# Nanobody variants against ribosomal protein bL21

Target, bacterial large ribosomal subunit protein bL21: MFAIIETGGKQYRVEEGLELKVDLLKIEAGEKLDIDSVLLVDKDGDTKIGAPFIEGAKVECEVLGHSRGKKVVVFHKLPKKDARKTQGHRQDYTSIKVKSITA

Starting nanobody, numbered sequentially along its chain: DVQLVESGGGLVQPGGSLRLSCAASGFTDGSPFEGWFRQAPGKEREFIGAINLRRGSPFYAISEKGRFTISRDNSKNTLYLQMNSLRPEDTAVYYCAKLEPVDTENNKWKWYWGQGTLVTVSS

Computed backbone of the complex, before any changes:
């Protein structure tokens, strides 16, 4: 069973028990987070898709903490791209643990 | 360079039929989900139906069941929407969409959308 959720304008594939980083949320570590922006739920091949969200679906999470990501330097080999586009990006994240998926 | 290109829209009379096409290219097919959505003027985008390519069976939003049929030609990487018994309420921009992973390390996924094809149902 997995779901596609949306938070912070980005979409994530999640499963019960998964720990993942999402864009920073203003929710304290240890607090409950309910995500009702659920775009898709698949349970053993039985798929529901929302337009854009599935009514009544939610993903219950626990906020584990916050972290600052590594500075992203665009030095990676970019075929046929201008290599002088070197940028440092620093993003803040919220780590969450998926407790349950309800559809 | 992923691309979805819808075609087959146009003006059709009430009660008529129309088949829309969506040609896909550039995808790595990390997910088997492809589908059709529509957006009428002033309304939110609405799910019509989708197909899981690895299981071969389409599934539909309940409200559109029976009038619309989704099929796919895998050799042409093309998704179809057959629409029958069209009504003025079916007037909308029709979008095909493909769900794909963007960044598997960070569990990021995304619906990719075509630019849409307009269907107008009017006498």
């Amino acid at each position: 069973m997995f779901a596609i959720i949306e938070t912070g304008g980005k979409q994530y594939r999640v499963e019960e028990g998964l720990e993942l980083k999402v864009d920073l949320l203003k929710i304290e570590a240890g607090e409950k987070l309910d995500i009702d922006s659920v775009l898709l739920v698949d349970k053993d091949g039985d798929t529901k898709i929302g337009a854009p969200f599935i009514e009544g679906a939610k993903v219950e999470c626990e906020v584990l903490g916050h972290s600052r990501g590594k500075k992203v330097v665009v030095f990676h080999k970019l075929p046929k791209k201008d290599a002088r586009k070197t940028q440092g990006h620093r993003q803040d994240y919220t780590s969450i643990k998926v407790k349950s998926i309800t559809a | 360079d992923v691309q979805l290109v819808e075609s087959g829209g146009g003006l059709v009379q009430p009660g008529g039929s129309l088949r829309l096409s969506c040609a896909a290219s550039g995808f790595t097919d990390g997910s088997p989900f492809e589908g059709w959505f529509r957006q009428a003027p002033g309304k939110e985008r609405e799910f019509i139906g989708a197909i899981n390519l690895r299981r071969g069976s389409p599934f539909y939003a309940i409200s559109e069941k029976g009038r619309f049929t989704i099929s796919r030609d895998n050799s042409k990487n093309t998704l179809y929407l057959q629409m029958n018994s069209l009504r003025p309420e079916d007037t909308a921009v029709y979008y095909c969409a493909k769900l794909e992973p963007v960044d598997t390390e960070n569990n990021k996924w995304k619906w990719y959308w075509g630019q849409g094809t307009l269907v107008t149902v009017s006498s």

Every structure and effect described here is a computational prediction, not a measurement.

## p.Val102Ile + p.Asn107Gly

In the binder's CDR3, Val102 has no lasting target contact, while Asn107 makes a backbone-to-backbone hydrogen bond with target Arg13. What happens when they become isoleucine and glycine?

Result: The variant ranks worse, so the starting design remains the incumbent. No reliable binding pose emerges. Glycine may loosen the paired backbone, but the two changes cannot be separated.

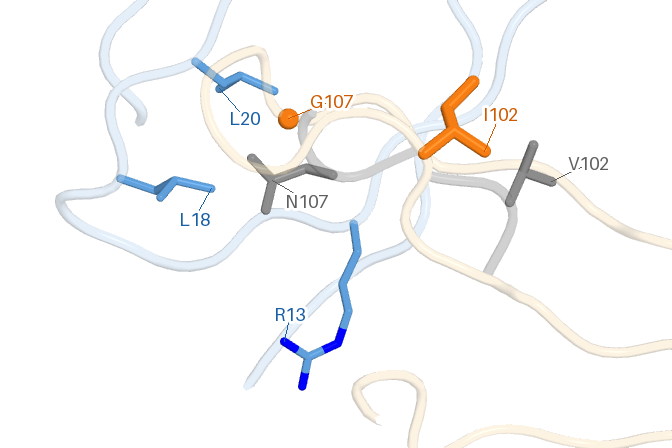
The changes p.Val102Ile + p.Asn107Gly, with old side chains gray, new ones orange, and target Arg13, Leu18 and Leu20 blue. These views use one predicted model apiece and draw its polar contacts as dashes; the description keeps to bonds found in a majority of the models.

## p.Phe33Leu

Phe33 in CDR1 rests against target Leu40 and Thr47. How does leucine fare in place of the ring?

Result: Predicted binding is reduced, and the binder's placement becomes uncertain. Hydrophobicity alone seems insufficient here; the ring's broad surface probably matters.

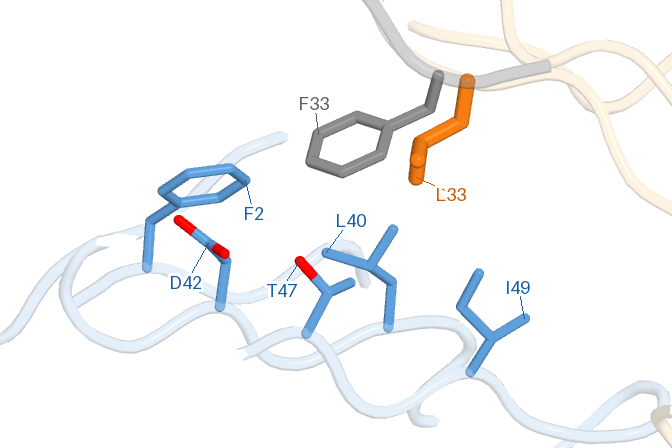
The change p.Phe33Leu with target Phe2, Leu40, Thr47 and Ile49.

## p.Lys110His

Lys110 in CDR3 only grazes target Gln11. What does histidine do here?

Result: The change is predicted to be beneficial and joins the incumbent. His110 packs against target Gln11, perhaps because a compact ring settles against the glutamine more readily than a flexible, charged chain.

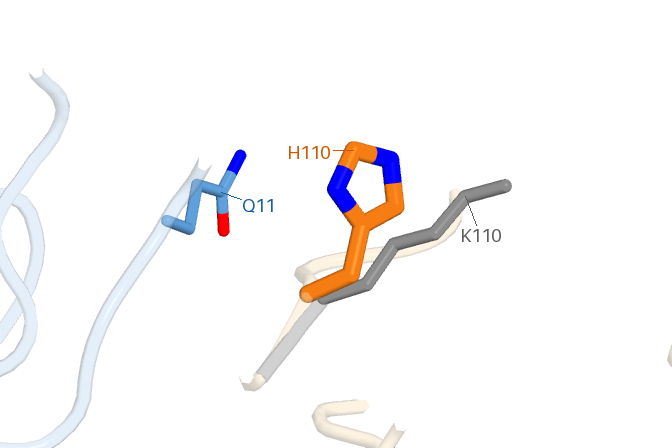
The change p.Lys110His with target Gln11.

## p.Phe33Asp + p.Leu99Trp

Binder Phe33 now touches target Phe2, Leu40 and Thr47, and Leu99 in CDR3 touches target Ile4. How does this surface respond to aspartate and tryptophan?

Result: The variant ranks far worse and has no dependable pose. Aspartate may put charge against a largely nonpolar patch, and tryptophan may crowd target Ile4; either could be responsible.

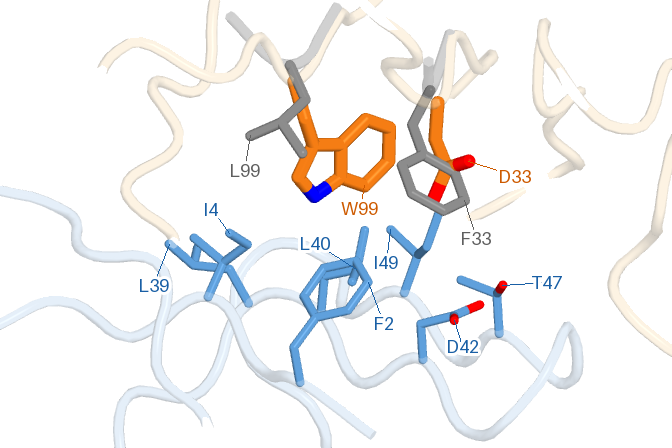
The changes p.Phe33Asp + p.Leu99Trp laid onto the earlier design's pose, with target Phe2, Ile4, Leu40 and Thr47.

## p.Lys108Asn + p.Trp109Thr

In CDR3, Lys108 lies against target Tyr12, near the like charge of target Lys10. Binder Trp109 contacts target Ile4 and Arg13 and pairs backbones with target Gln11. What follows from making both smaller and polar?

Result: Predicted affinity decreases sharply, and the binder cannot be placed with confidence. Losing the packing of these side chains plausibly outweighs any relief of charge repulsion.

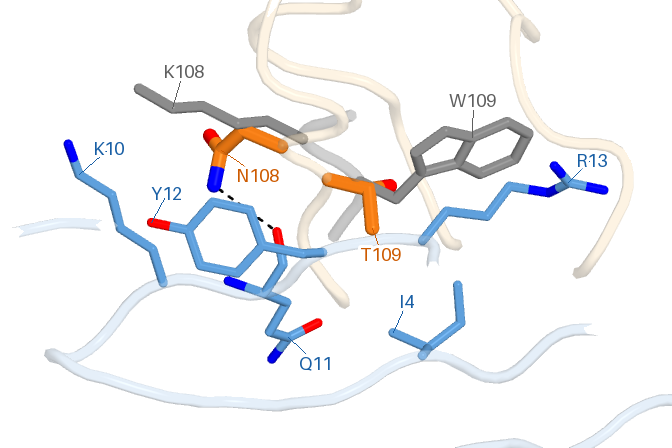
The changes p.Lys108Asn + p.Trp109Thr with target Ile4, Lys10, Gln11, Tyr12 and Arg13.

## p.Trp111Tyr

Trp111 in CDR3 covers target Leu39, Leu40 and Ile49, and its backbone hydrogen-bonds to target Gln11. How does tyrosine compare?

Result: The change is predicted to be strongly deleterious, leaving no trustworthy pose. One possibility is that tyrosine's hydroxyl finds no partner among these aliphatic side chains.

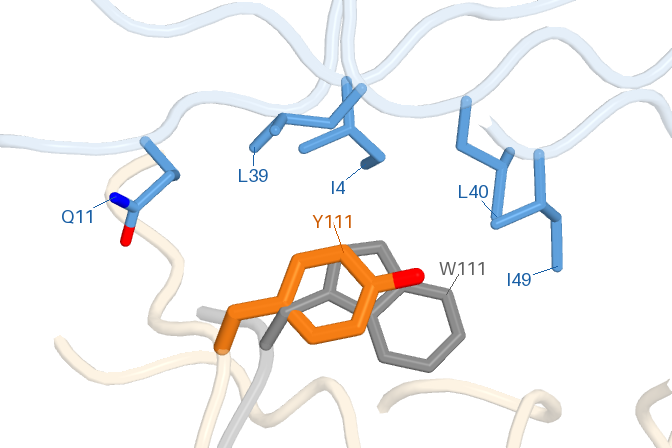
The change p.Trp111Tyr with target Gln11, Leu39, Leu40 and Ile49.

## p.Lys108Leu + p.Trp111Phe

Binder Lys108 still sits on target Tyr12 beside Lys10, and binder Trp111 on target Leu39, Leu40 and Ile49. What do leucine and phenylalanine bring?

Result: Predicted binding is improved, and both changes enter the incumbent. Leu108 packs against target Lys10 and Tyr12, while Phe111 keeps the tryptophan's contacts and adds target Ile4. Elsewhere, binder Phe33 trades target Thr47 for Ile49, and binder Phe59 and Trp109 lose target Ile49 and Ile4, respectively.

Leucine probably removes repulsion while preserving packing, and a ring without a hydroxyl may suit the nonpolar patch. Neither change is tested alone, so the credit belongs to the pair.

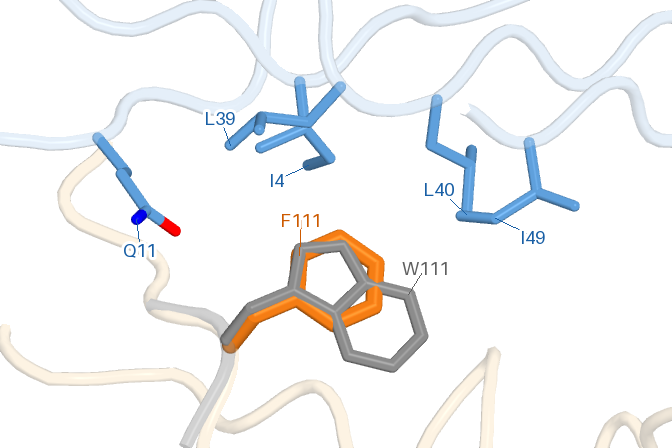
The change p.Trp111Phe with target Ile4, Gln11, Leu39, Leu40 and Ile49.

## p.Trp109Leu

Binder Trp109 leans on target Arg13 and pairs backbones with target Gln11. What is the effect of leucine?

Result: This variant ranks far worse, without a reliable pose. Leucine could make the same backbone bond, which suggests that the broad indole, a good partner for arginine, is what matters.

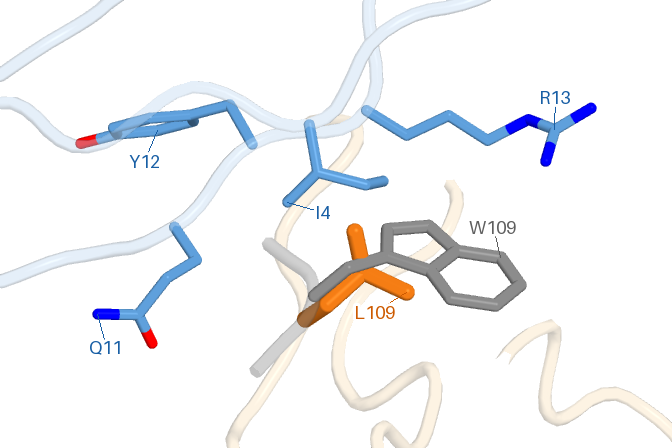
The change p.Trp109Leu with target Ile4, Gln11, Tyr12 and Arg13.

## p.Arg55Ser + p.Asn107Ser

Arg55 in CDR2 touches target Gly45. Binder Asn107 pairs with the backbone of target Arg13 and now also contacts target Leu20. How does serine perform at both positions?

Result: Predicted binding is greatly reduced. Ser55 has no persistent contact, Ser107 keeps the backbone bond but loses target Leu20, and binder Phe111 loses target Ile49. The serines may be too short to maintain packing, though each one's share is unknown.

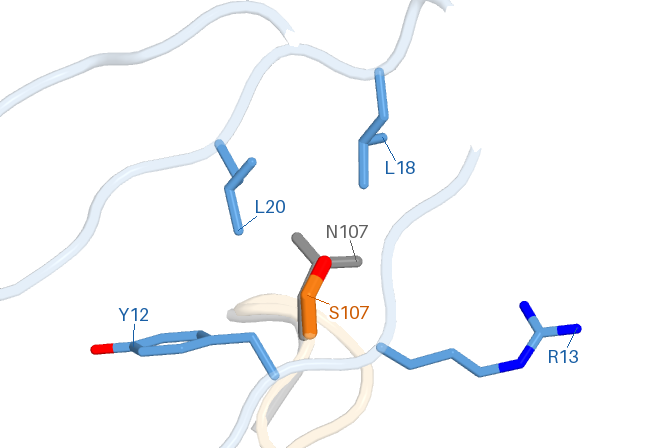
The change p.Asn107Ser with target Tyr12, Arg13, Leu18 and Leu20.

## p.Phe33Leu + p.Asn107Ile

Binder Phe33 currently meets target Leu40 and Ile49, and binder Asn107 meets target Arg13 and Leu20. What happens when both become aliphatic?

Result: The pair is predicted to be strongly deleterious, and its pose is uncertain. Leucine at 33 ranks worse alone in the starting design, so it probably contributes; isoleucine may add a cost of its own.

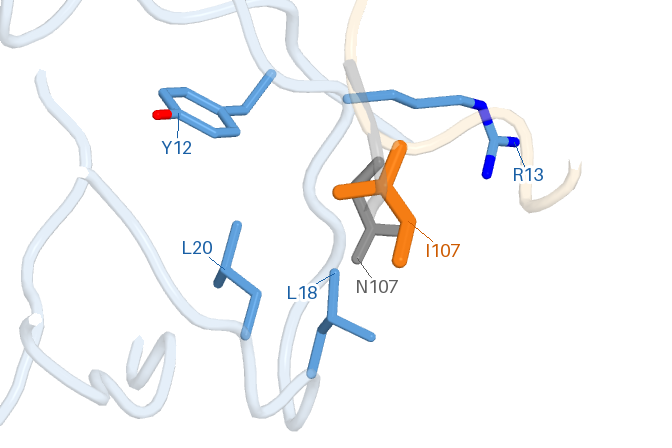
The change p.Asn107Ile with target Tyr12, Arg13, Leu18 and Leu20.

## p.Leu108Trp

Binder Leu108 lies against target Lys10 and Tyr12. How does a much larger side chain fare?

Result: Predicted binding is essentially unchanged, and the incumbent keeps leucine. Trp108 touches target Lys10 but not Tyr12. Binder Phe37, His110 and Phe111 lose their packing with target Ile49, Gln11 and Ile4, respectively. The contacts do not explain why these losses cost so little.

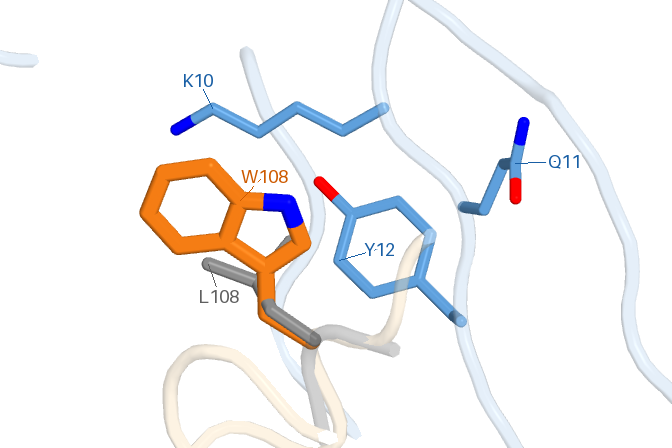
The change p.Leu108Trp with target Lys10, Gln11 and Tyr12.

## p.Asn107Leu

Binder Asn107 bonds to the backbone of target Arg13 and touches target Leu20. What does leucine, similar in size but nonpolar, do here?

Result: Predicted affinity decreases. Leu107 keeps both interactions and even adds target Leu18, so the contacts do not account for the outcome. More hydrophobic contact need not mean a better rank.

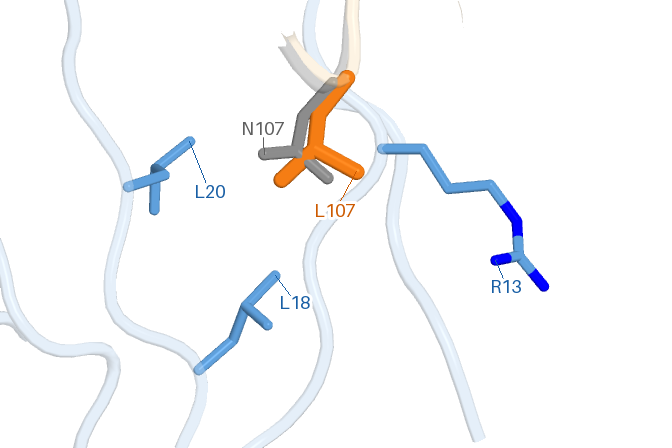
The change p.Asn107Leu with target Arg13, Leu18 and Leu20.

## p.Asn107Val + p.Trp109Asn

Binder Asn107 and Trp109 pair with the target strand at Arg13 and Gln11, and pack against target Leu20 and Arg13, respectively. How do valine and asparagine compare?

Result: The variant ranks far worse, and no convincing pose is found. Loss of the indole is a likely contributor, as with p.Trp109Leu, but valine's effect is not isolated.

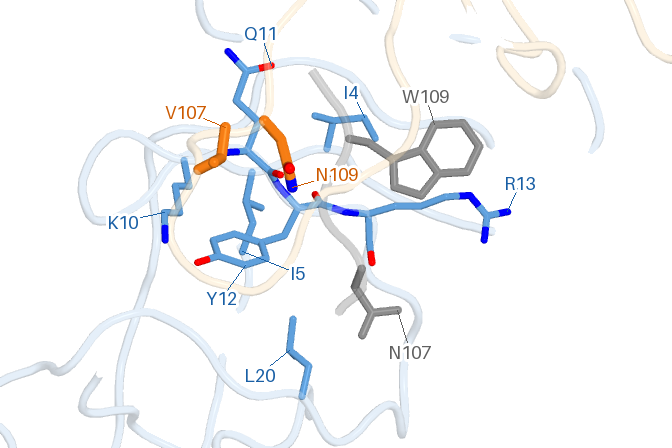
The changes p.Asn107Val + p.Trp109Asn laid onto the earlier design's pose, with target Ile4, Gln11, Arg13 and Leu20.

## p.Pro32Leu

Pro32 in CDR1 makes no consistent contact with the target. What comes of putting leucine there?

Result: Predicted affinity increases, and this variant becomes the incumbent. Leu32 reaches target Phe2. Binder Phe33, Phe59 and Trp109 regain target Thr47, Ile49 and Ile4, respectively, while binder Phe111 loses target Ile4 and Ile49. The new nonpolar contact probably helps, and removing proline may also let the loop adjust.

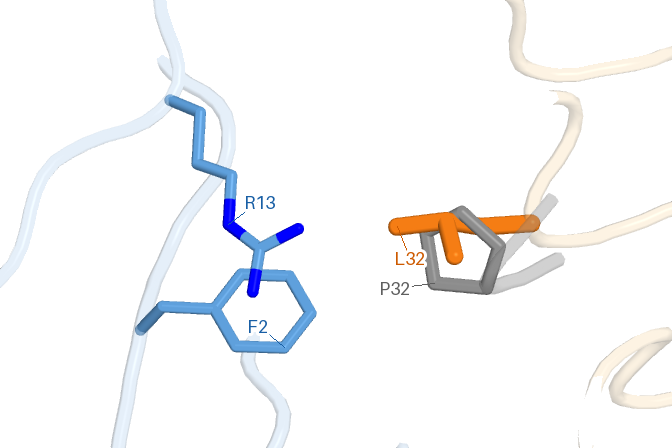
The change p.Pro32Leu with target Phe2 and Arg13.

## p.Leu32Val

Binder Leu32 now rests on target Phe2. How does valine, one carbon smaller, compare?

Result: Predicted binding is sharply reduced. Val32 holds no steady contact, suggesting that this position needs leucine's reach and that merely replacing proline is insufficient.

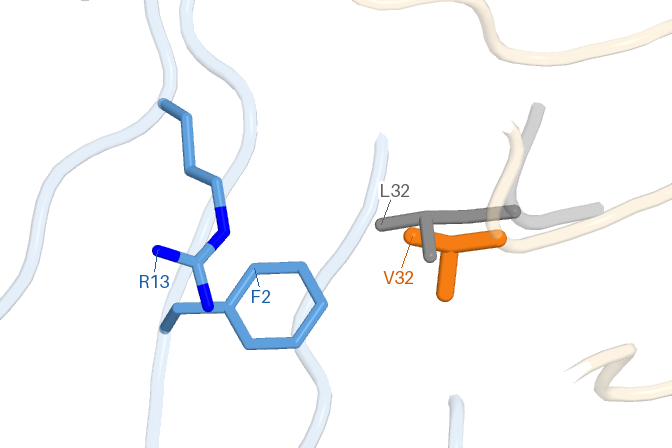
The change p.Leu32Val with target Phe2 and Arg13.

## p.Phe59Asn + p.Phe111Thr

Phe59 in CDR2 covers target Thr47 and Ile49. Binder Phe111 contacts target Leu39 and Leu40, with a backbone bond to target Gln11. What happens when both rings become hydrogen-bonding side chains?

Result: The variant ranks far worse, and the incumbent stands. Asn59 bonds to the backbone of target Thr47, and Thr111 adds a side-chain bond to target Gln11, but the rings' packing is gone. Framework Phe37 and Arg45 also lose target Ile49 and Ala51, respectively. The new bonds apparently cannot repay this, even with binder Glu44 no longer near the like charge of target Glu55.

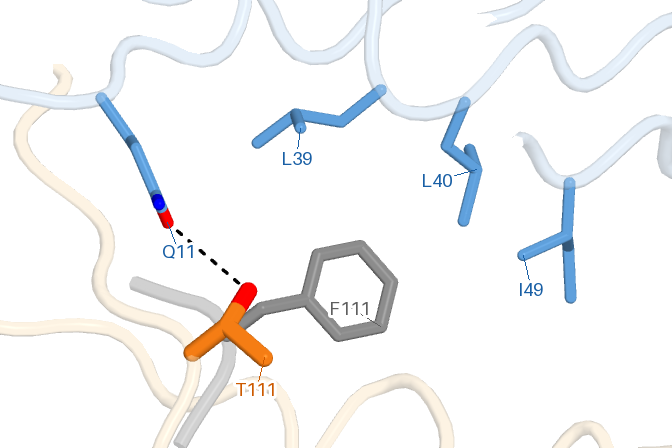
The change p.Phe111Thr with target Gln11, Leu39, Leu40 and Ile49.

## The final design and what the target favors

The best design carries p.Pro32Leu + p.Lys108Leu + p.Lys110His + p.Trp111Phe. It ranks far better than the start, and its interface is predicted with confidence.

Final sequence: DVQLVESGGGLVQPGGSLRLSCAASGFTDGSLFEGWFRQAPGKEREFIGAINLRRGSPFYAISEKGRFTISRDNSKNTLYLQMNSLRPEDTAVYYCAKLEPVDTENNLWHFYWGQGTLVTVSS

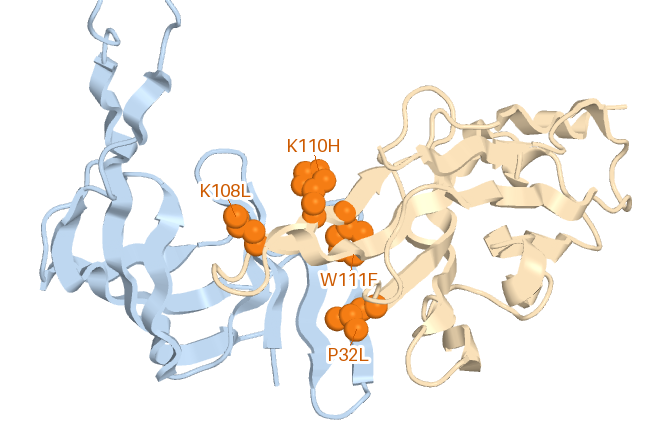
The final complex, with the target pale blue, the binder pale orange, and side chains that differ from the start as orange spheres.

The predictions favor a CDR3 that pairs its backbone with target Gln11 and Arg13. Along this stretch of the binder, they prefer asparagine at 107, tryptophan at 109 against target Ile4 and Arg13, and histidine over lysine at 110. Beside target Lys10, binder position 108 accepts leucine or tryptophan about equally.

They also favor nonpolar cover for the target's hydrophobic strands. Binder Phe33, Phe59 and Phe111 together cover target Leu39, Leu40, Thr47 and Ile49, while binder Leu32 reaches target Phe2 and binder Leu99 meets target Ile4. Framework Phe37 and Phe47 also contact target Ile49, although no variant tests them.

The predictions argue against shortening binder Leu32, removing the rings at 33 or 109, placing tyrosine at 111, or trading the packing at 59 and 111 together for hydrogen bonds.